A binder must pay for the water it displaces, and a surface that mixes aromatic rings with polar and charged groups makes the accounting difficult. Covering a ring is usually favorable, but covering a hydroxyl or a charge is costly unless a new partner is supplied. The target here, a DUF4367 domain-containing protein from a Peptococcaceae bacterium, presents such a surface across several strands and the neighboring helix and loops. Every structure and outcome below is computed, and none rests on a binding measurement.

The target sequence is: MAGRVCQTAFFVVVALIIQYYYLQGSVKAMAGLFKPYQYNCGAYEISTEFPSSADLHLTPDIGENMLLNIYFTDNKLKYRGYIQLWLLDDVERFLKDSKAKSTYDFISFSRMKVELHNYTGYQEEWTADFGGTFISAKEYWLEIKKSGEAVRISFFSDTAEFSEQQNKIMNHVINSLHLTTNE

The starting design, a 66-residue minibinder, is: MNEEEIEEVMKLARGFLYFYPDLTEEDLEEFAKYLLERNPNFSKLSEEDKLTYVFIGLGKFVEKKE

This is the structural model for those sequences.
């Protein structure tokens, strides 16, 4: 009966090895497949990099204060969101006013000041209950001090928290983000 | 909820149809009613929160429909 215990341990080890190689392959494929994206919207050019599995779509303006609106989804890596350019002269006040109007059922919420590349602004991170399921969000509002404008980039996942893989993707997108104005 | 609010939600949801090309106008109306039942104060949200709420909600609506 010693063979039965050894046989079970063998199958468990094999399963773990297969899972390990599966995960390693997925991480390497993602890391090697970031694609550049570049969008012009009048006087502005936005560029960044996303995994090749992402589908990005520039859409029409939805409001008077929004100069650019790009939606993205990634059905393979399970995140979605948008990149927007807003006409704003006081991002902190805007975010405080927006939070005061919010009816989201927040489980957690935080806002912190951040500095990224040549931009300063705010990072908001929250989890909320949307109709019986959790949504996790990480949002950046980066001030363009010269022009009274802000870049918003927002990531969402239909989970209580972002995965390590999703965090790496979000960091890459943010670190590769560049905005050029032609004024 | 009223027809004006339903039309507002449907208008915002149409901005996302690139990702959900099989949705019909009937589906969008059904979604708008679903969303407004969940948040009767939708009209008081800021413009960016309305957009976020519709974006998140539509994704969940499509998942439940499947």
């Amino acid at each position: 009966m010693a063979g039965r215990v050894c046989q079970t341990a063998f199958f468990v080890v094999v399963a773990l090895i297969i899972q390990y190689y599966y995960l390693q392959g997925s991480v390497k494929a993602m890391a090697g497949l970031f694609k550049p994206y570049q969008y012009n919207c009048g006087a502005y050019e936005i560029s960044t990099e996303f995994p090749s599995s992402a589908d990005l779509h520039l859409t029409p303006d939805i409001g008077e204060n929004m100069l650019l609106n790009i939606y993205f989804t990634d059905n393979k890596l399970k995140y979605r969101g948008y990149i927007q350019l807003w006409l704003l002269d006081d991002v902190e006040r805007f975010l405080k006013d927006s939070k005061a109007k919010s009816t989201y059922d927040f489980i957690s919420f935080s806002r912190m000041k951040v500095e990224l590349h040549n931009y300063t602004g705010y990072q908001e991170e929250w989890t909320a209950d949307f109709g019986g399921t959790f949504i996790s969000a990480k949002e950046y509002w980066l001030e363009i001090k010269k022009s009274g404008e802000a870049v918003r980039i927002s990531f969402f996942s239909d989970t209580a928290e972002f995965s390590e893989q999703q965090n790496k993707i979000m960091n890459h997108v943010i670190n590769s983000l560049h905005l050029t104005t032609n004024e | 909820m009223n027809e004006e609010e339903i039309e507002e939600v449907m208008k915002l949801a149409r901005g996302f149809l690139y990702f959900y090309p099989d949705l019909t106008e009937e589906d969008l109306e059904e979604f708008a009613k679903y969303l407004l039942e969940r948040n009767p104060n939708f009209s008081k949200l800021s413009e960016e929160d309305k957009l976020t709420y519709v974006f998140i909600g539509l994704g969940k609506f499509v998942e439940k429909k499947e």

The binder meets the target through residues 16, 18 and 19 of its first helix, a loop that includes residues 45 and 46, and its third helix, which follows that loop. Substitutions always refer to the binder. Each trial modifies the incumbent, the best design so far, and is compared with it.

With p.Phe19Tyr, p.Leu51His and p.Thr52Met, the binder is predicted to bind the target less avidly. In the incumbent, Phe19 lies against the target's Asp55, His57 and residues 71 to 73, Leu51 touches target Ile62, and Thr52 hydrogen-bonds to target Tyr82 and Arg152. Methionine lacks the hydroxyl for such bonds, which may matter, but the variant has no reliable pose to inspect. The starting design stays.

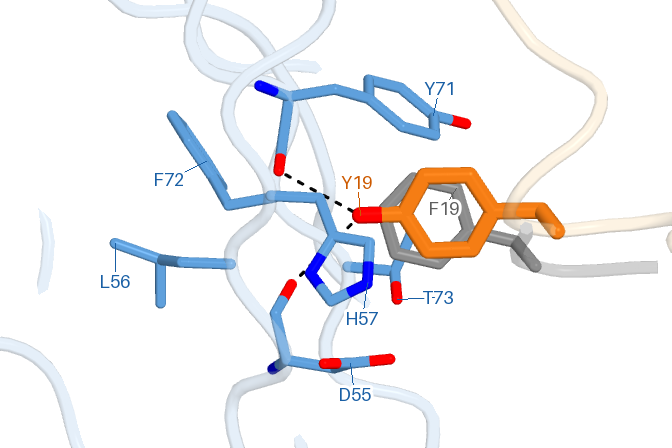
Position 19 in p.Phe19Tyr beside target Asp55, His57 and Tyr71, with the old side chain gray, the new one orange and target residues blue. Dashes in these pictures mark polar contacts in a single prediction; only those that persist from model to model count as bonds in the text.

If p.Ser46Ala, p.Phe55Ala and p.Ile56Gln are tested together, the variant should come out behind the incumbent in predicted affinity. Binder Ser46 hydrogen-bonds to target Ser98. On the third helix, Phe55 covers target Arg80, Gly81, Tyr82 and Phe156, while Ile56 meets target Phe130, Ile135 and Phe156. Losing a hydroxyl, a ring and a nonpolar branch at once plausibly explains why no convincing complex emerges.

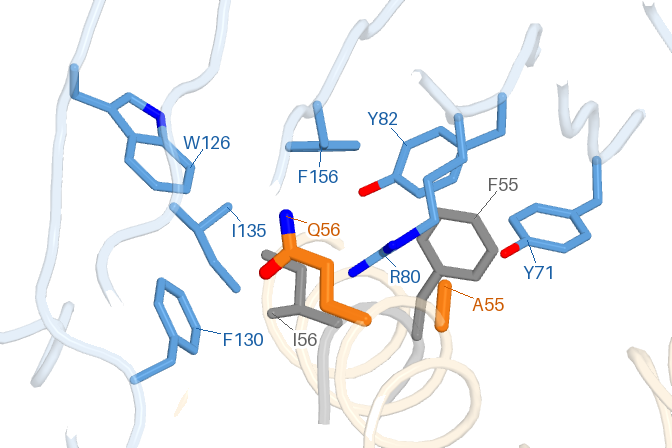
The p.Ile56Gln and p.Phe55Ala sites with target Tyr82, Phe130, Ile135 and Phe156.

The variant carrying p.Phe55Tyr and p.Glu63Lys is computed to be the weaker binder. Binder Glu63 sits near the like charge of target Asp158, so lysine looks reasonable on paper. Tyrosine keeps the ring at 55 but adds a hydroxyl that needs room and a partner. The variant's position on the target is uncertain, and the two effects cannot be separated.

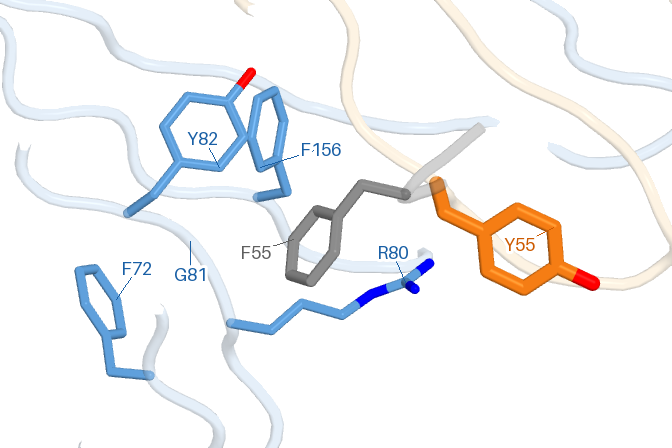
The p.Phe55Tyr variant laid onto the incumbent's pose, near target Arg80, Tyr82 and Phe156.

With p.Leu45Ser, p.Ser46Leu and p.Leu51Met, binding is expected to be less avid. The binder's loop normally rests Leu45 on target Ser102 and Thr103 and offers Ser46 to target Ser98. Swapping the two may put each kind of side chain in the wrong setting, although methionine at 51 could also contribute. No dependable arrangement is found.

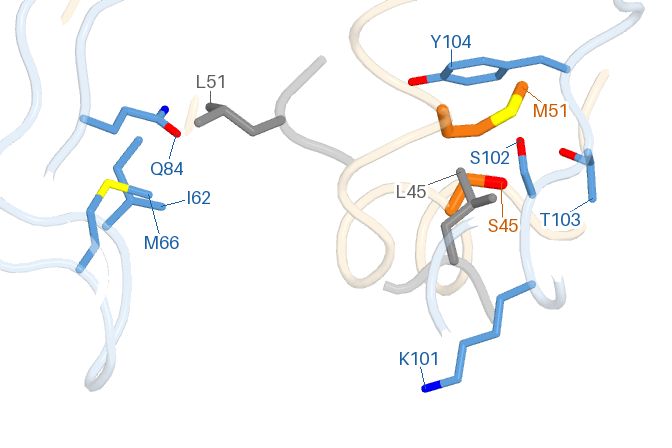
The p.Leu45Ser and p.Leu51Met sites, overlaid on the incumbent's pose, with target Ile62, Ser102 and Thr103.

A trial of p.Phe16Val, p.Phe55Leu and p.Ile56Glu should finish behind the incumbent, by prediction. It removes the binder rings that meet target Tyr71 and Tyr82, and puts a carboxylate where Ile56 meets target Phe130 and Ile135. Burying that charge would be expensive, though the model cannot place the variant well enough to show it.

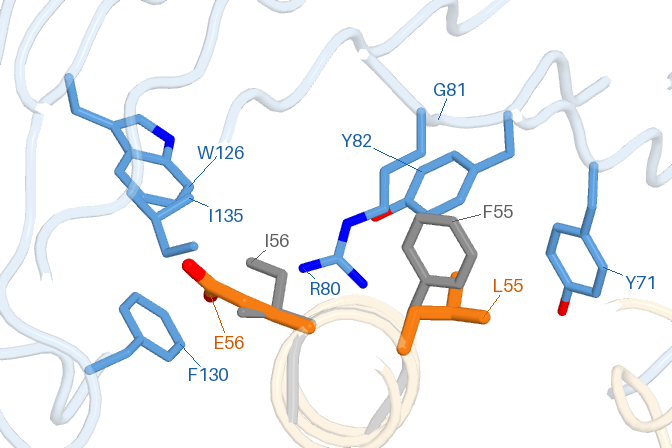
The p.Ile56Glu and p.Phe55Leu sites, overlaid on the incumbent's pose, with target Tyr82, Phe130 and Ile135.

Combining p.Leu45Gln, p.Glu48Asp and p.Leu51Glu gives a weaker binder in the model. Binder Glu48 lies against target Trp86, Phe94 and Arg152 and hydrogen-bonds to target Ser98. Aspartate keeps its charge on a shorter arm, whereas both leucines give way to polar groups. Lost nonpolar contact is a possible cause, but the pose is unresolved. The starting design remains the incumbent.

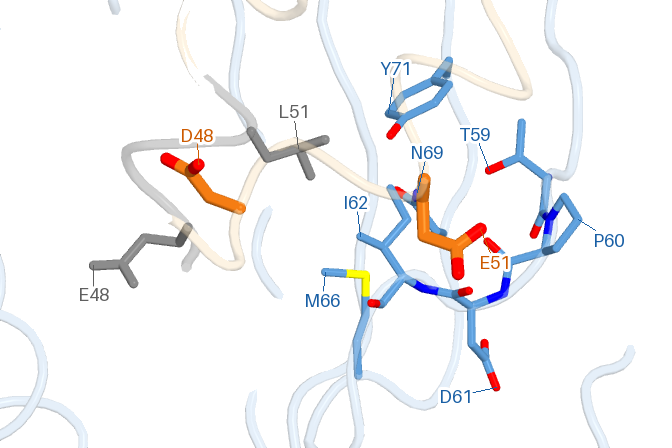
The p.Glu48Asp and p.Leu51Glu sites, overlaid on the incumbent's pose, with target Ile62, Met66 and Tyr71.

With p.Phe19Asp and p.Tyr53Phe, the binder is predicted to bind about as before. Asp19 trades broad ring packing for hydrogen bonds to target His57 and Thr73, and the first helix gains backbone bonds to target Thr59 and Tyr71. Against this, Asp19 approaches the like charge of target Asp55, and binder Tyr18 loses its bond to that residue. Phe53 still packs against target Tyr104 and Phe130, suggesting that the ring does the work there. Neither substitution is kept.

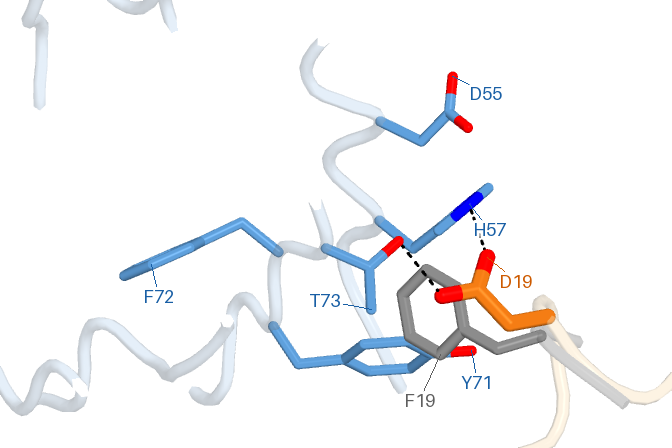
The p.Phe19Asp site with target Asp55, His57, Tyr71 and Thr73.

If p.Phe19Gln, p.Asp49Gln and p.Thr52Asn are tested, the variant should come out far ahead in predicted affinity. Gln19 hydrogen-bonds to target Thr73 without bringing a charge. Gln49 reaches further than aspartate, bonding to target Ser102 and the backbone of Ser98 while lying against Tyr104. Asn52 keeps threonine's bonds to target Tyr82 and Arg152 and adds target Glu139. An amide both donates and accepts hydrogen bonds, which probably suits these mixed partners. The credit belongs to the set, and all three pass into the new incumbent.

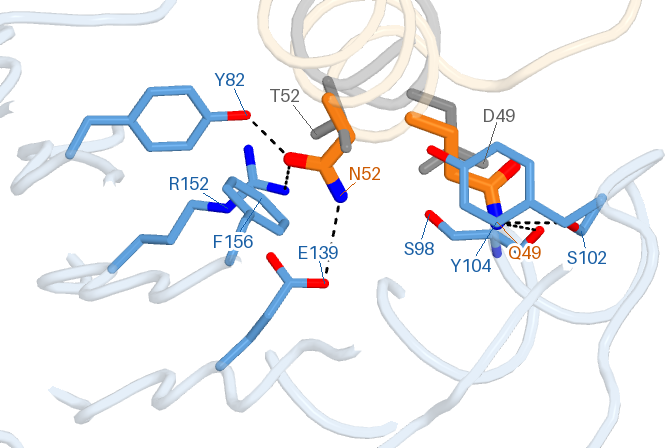
The p.Thr52Asn and p.Asp49Gln sites with target Tyr82, Ser98, Ser102, Glu139 and Arg152.

Built on that design, the variant with p.Gln19Glu, p.Leu51Ala and p.Phe55Leu is modelled as much the weaker binder. In the incumbent, Leu51 touches target Ile62 and Trp86, and Phe55 now reaches target Tyr71 as well. Trimming both probably leaves gaps, and no credible pose remains. The charge at 19 is a less obvious culprit, since an acid there accompanied a level result earlier.

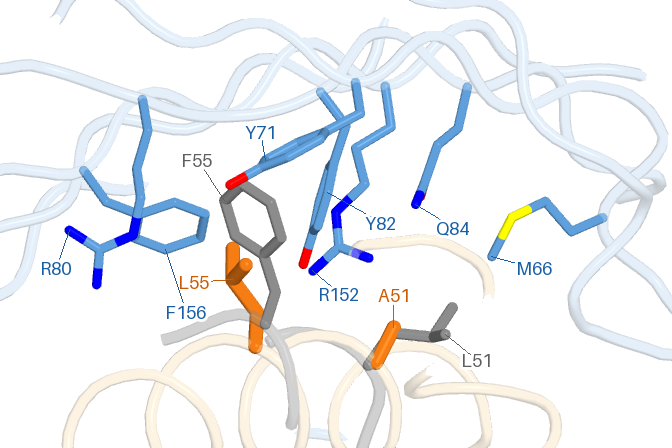
The p.Phe55Leu and p.Leu51Ala sites with target Met66, Tyr71, Tyr82 and Phe156.

With p.Glu47Lys, p.Glu48Met and p.Asn52Leu, the binder is expected to bind far less avidly. Binder Glu47 touches target Trp86, Glu48 forms a salt bridge with target Arg152, and Asn52 bonds to that same arginine. Methionine and leucine fill space but could leave the arginine without polar partners. This remains an inference, since the complex is not confidently modelled.

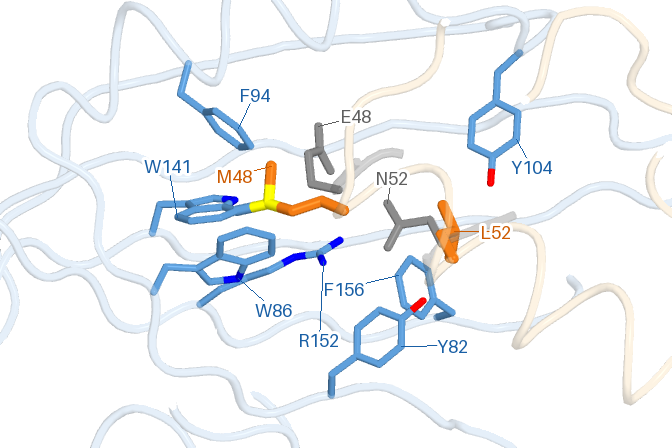
The p.Glu48Met and p.Asn52Leu sites with target Tyr82, Trp86, Phe94 and Arg152.

Tested together, p.Leu45Met, p.Glu48Gly and p.Ile56Arg are predicted to fall far behind. Glycine vacates the space beside target Trp86, Phe94 and Trp141 and tends to destabilize a helix. Arginine brings charge to the nonpolar target patch that Ile56 covers. Either could outweigh the milder change in the loop, and the variant finds no well-defined placement.

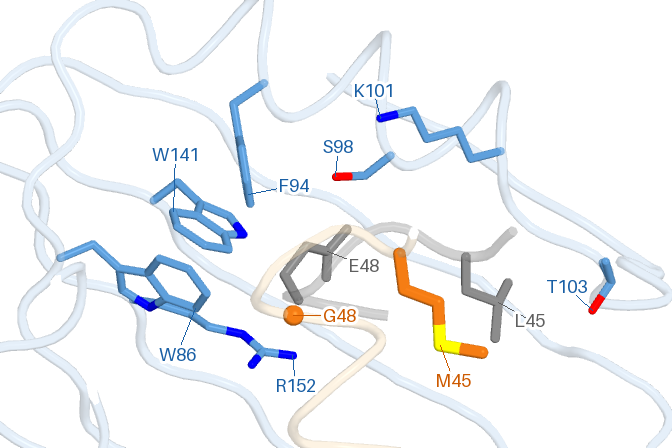
The p.Glu48Gly and p.Leu45Met sites with target Trp86, Phe94, Thr103 and Trp141.

The variant bearing p.Tyr18Asp, p.Gln49Glu and p.Leu51Asp is computed to be far weaker. Binder Tyr18 loses the ring that lies on target His57, Gln49 loses the donor that can bond to the backbone of target Ser98, and Leu51 becomes a charge beside target Ile62 and Trp86. Desolvating the new acids may be costly, but without a trustworthy pose none can be singled out. The incumbent is unchanged.

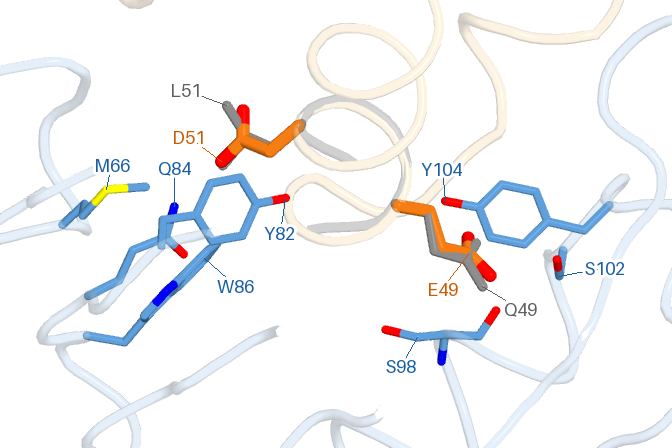
The p.Gln49Glu and p.Leu51Asp sites, overlaid on the incumbent's pose, with target Trp86, Ser98 and Ser102.

With p.Glu48Asp and p.Gly59Asp, the binder is predicted to bind more avidly. The shorter Asp48 keeps its packing against target Trp86, Phe94 and Trp141 and its bond to Ser98. It gives up the salt bridge to target Arg152 but also escapes the like charge of Glu139. Binder position 59, previously without a steady contact, gains a salt bridge to target Arg80, albeit near Asp158. Both substitutions are kept. The earlier loss involving Asp48 may therefore have come from its companions or its different background.

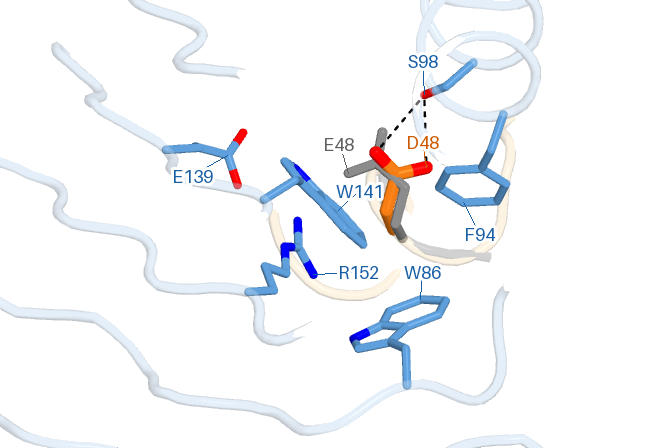
The p.Glu48Asp site with target Trp86, Phe94, Ser98, Glu139 and Trp141.

If p.Tyr18Asp, p.Lys60Ile and p.Glu66Arg are tested, the variant should come out ahead in computed affinity. Asp18 retains tyrosine's contact with target His57 and its backbone bond to target Tyr71, so the ring seems dispensable. Ile60 still touches target Thr133 but forfeits lysine's salt bridge to Asp158, and Arg66 makes no lasting contact. The contacts do not explain the gain. All three join the incumbent.

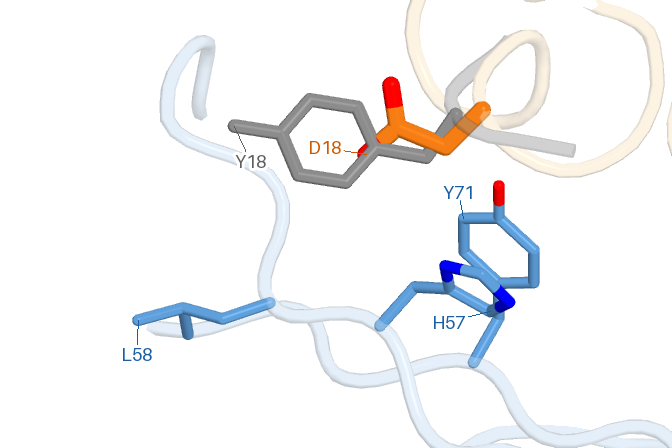
The p.Tyr18Asp site with target His57, Leu58 and Tyr71.

The variant with p.Asp48Ile and p.Gln49Asn is, by prediction, much the weaker binder. Ile48 still packs against target Trp86, Phe94 and Trp141, but the bonds to target Ser98 and Arg152 disappear. The shorter Asn49 no longer bonds to target Ser102, and the first helix loses backbone bonds to target Thr59 and Tyr71. Packing alone apparently does not replace this polar network.

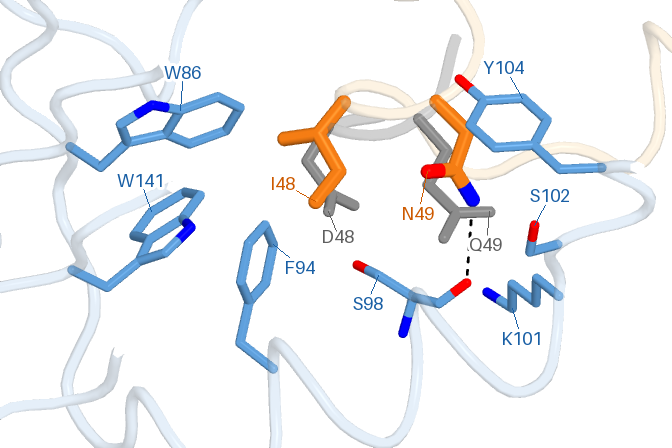
The p.Asp48Ile and p.Gln49Asn sites with target Trp86, Phe94, Ser98 and Ser102.

With p.Phe16Met, p.Asp48Trp and p.Phe55Met, modelled binding is far less avid. Flexible chains replace the binder rings that share target Tyr71 and Tyr82, while a bulky indole takes the place of a small acid. Crowding at 48 and poorer packing at 16 and 55 are both plausible, but the pose is too uncertain to decide.

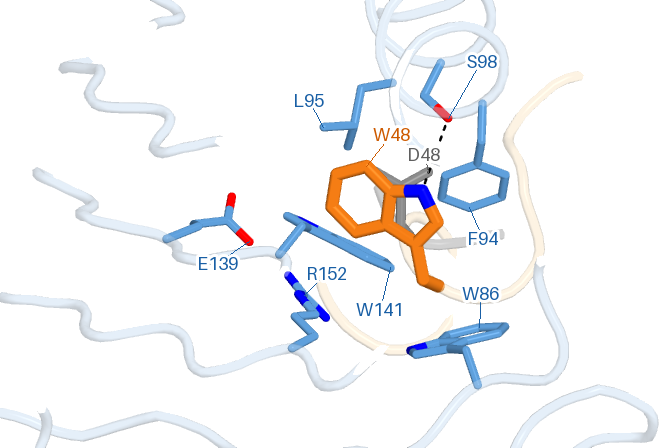
The p.Asp48Trp site with target Trp86, Phe94, Trp141 and Arg152.

A trial of p.Ser46Leu, p.Phe55His and p.Ile56Tyr is expected to finish far behind the incumbent. Leu46 gains packing along the target's helix but loses the bond to Ser98. His55 hydrogen-bonds to target Tyr71, yet neither it nor Tyr56 keeps contact with target Phe156. Binder residues 18 and 19 also lose their backbone bonds to target Tyr71. The new contacts seem poor compensation.

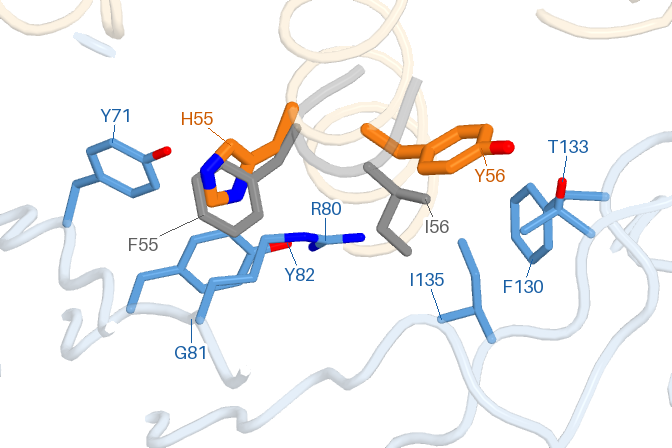
The p.Phe55His and p.Ile56Tyr sites with target Tyr71, Tyr82, Phe130 and Ile135.

The variant carrying p.Gln19Met and p.Phe55Leu is predicted to be far weaker. Met19 touches target Tyr71 and Thr73 but lacks the incumbent's backbone bond to Tyr71. Leu55 keeps target Tyr82 and Phe156 while losing Tyr71, Arg80 and Gly81, and binder Gln49 loses its backbone bond to target Tyr104. Leucine seems unable to span what the flat ring covers, though methionine may share the blame.

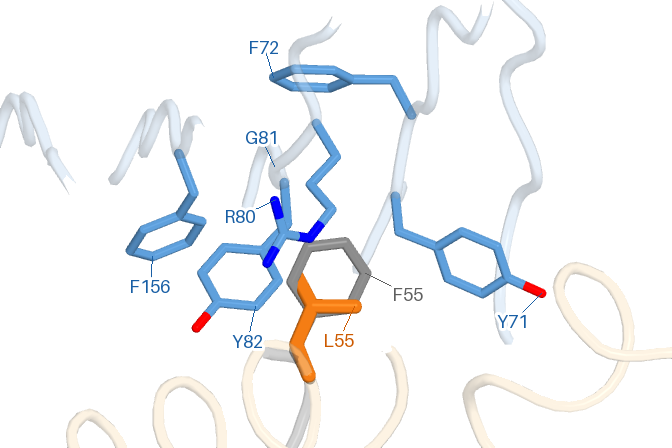
The p.Phe55Leu site with target Tyr71, Arg80, Gly81, Tyr82 and Phe156.

The best design is thus the incumbent carrying p.Tyr18Asp, p.Phe19Gln, p.Glu48Asp, p.Asp49Gln, p.Thr52Asn, p.Gly59Asp, p.Lys60Ile and p.Glu66Arg. Its interface is confidently modelled, and its predicted binding is far better than that of the starting design.

Its sequence is: MNEEEIEEVMKLARGFLDQYPDLTEEDLEEFAKYLLERNPNFSKLSEDQKLNYVFIGLDIFVEKKR

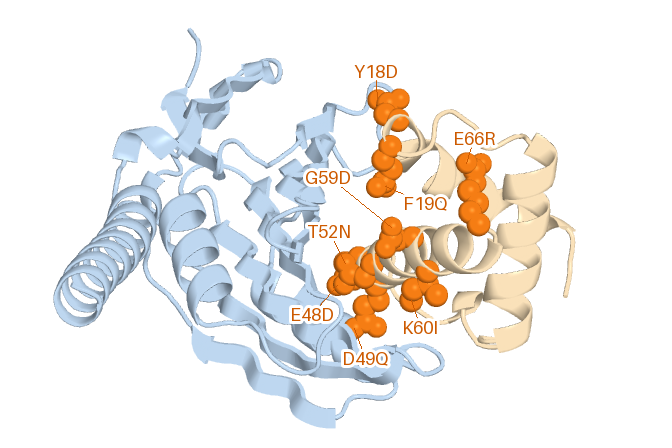
The whole final complex, with the target pale blue, the binder pale orange and the side chains that differ from the start as orange spheres.

The predictions favor a third helix that is polar at one end of its contact face and nonpolar further along, although no substitution was tested alone. The polar end calls for a short acid at binder position 48, bonded to target Ser98, glutamine at 49, reaching target Ser102, and asparagine at 52, joining target Tyr82, Glu139 and Arg152. The nonpolar part calls for phenylalanine at 55 and isoleucine at 56, which share target Phe156, with leucine at 51 against target Trp86 and a ring at 53 against target Tyr104 and Phe130. Beyond them, an acid at 59 can pair with target Arg80.

Elsewhere, the models favor keeping the binder's Leu45 and Ser46 in the loop and Phe16 against target Tyr71. Positions 18 and 19 accept polar residues and hold target Tyr71 through their backbones. The changes to avoid are those seen only in variants predicted to be weaker: nonpolar residues or glycine at 48, nonpolar residues at 52, polar or charged residues at 51 or 56, and every replacement tried for Phe55.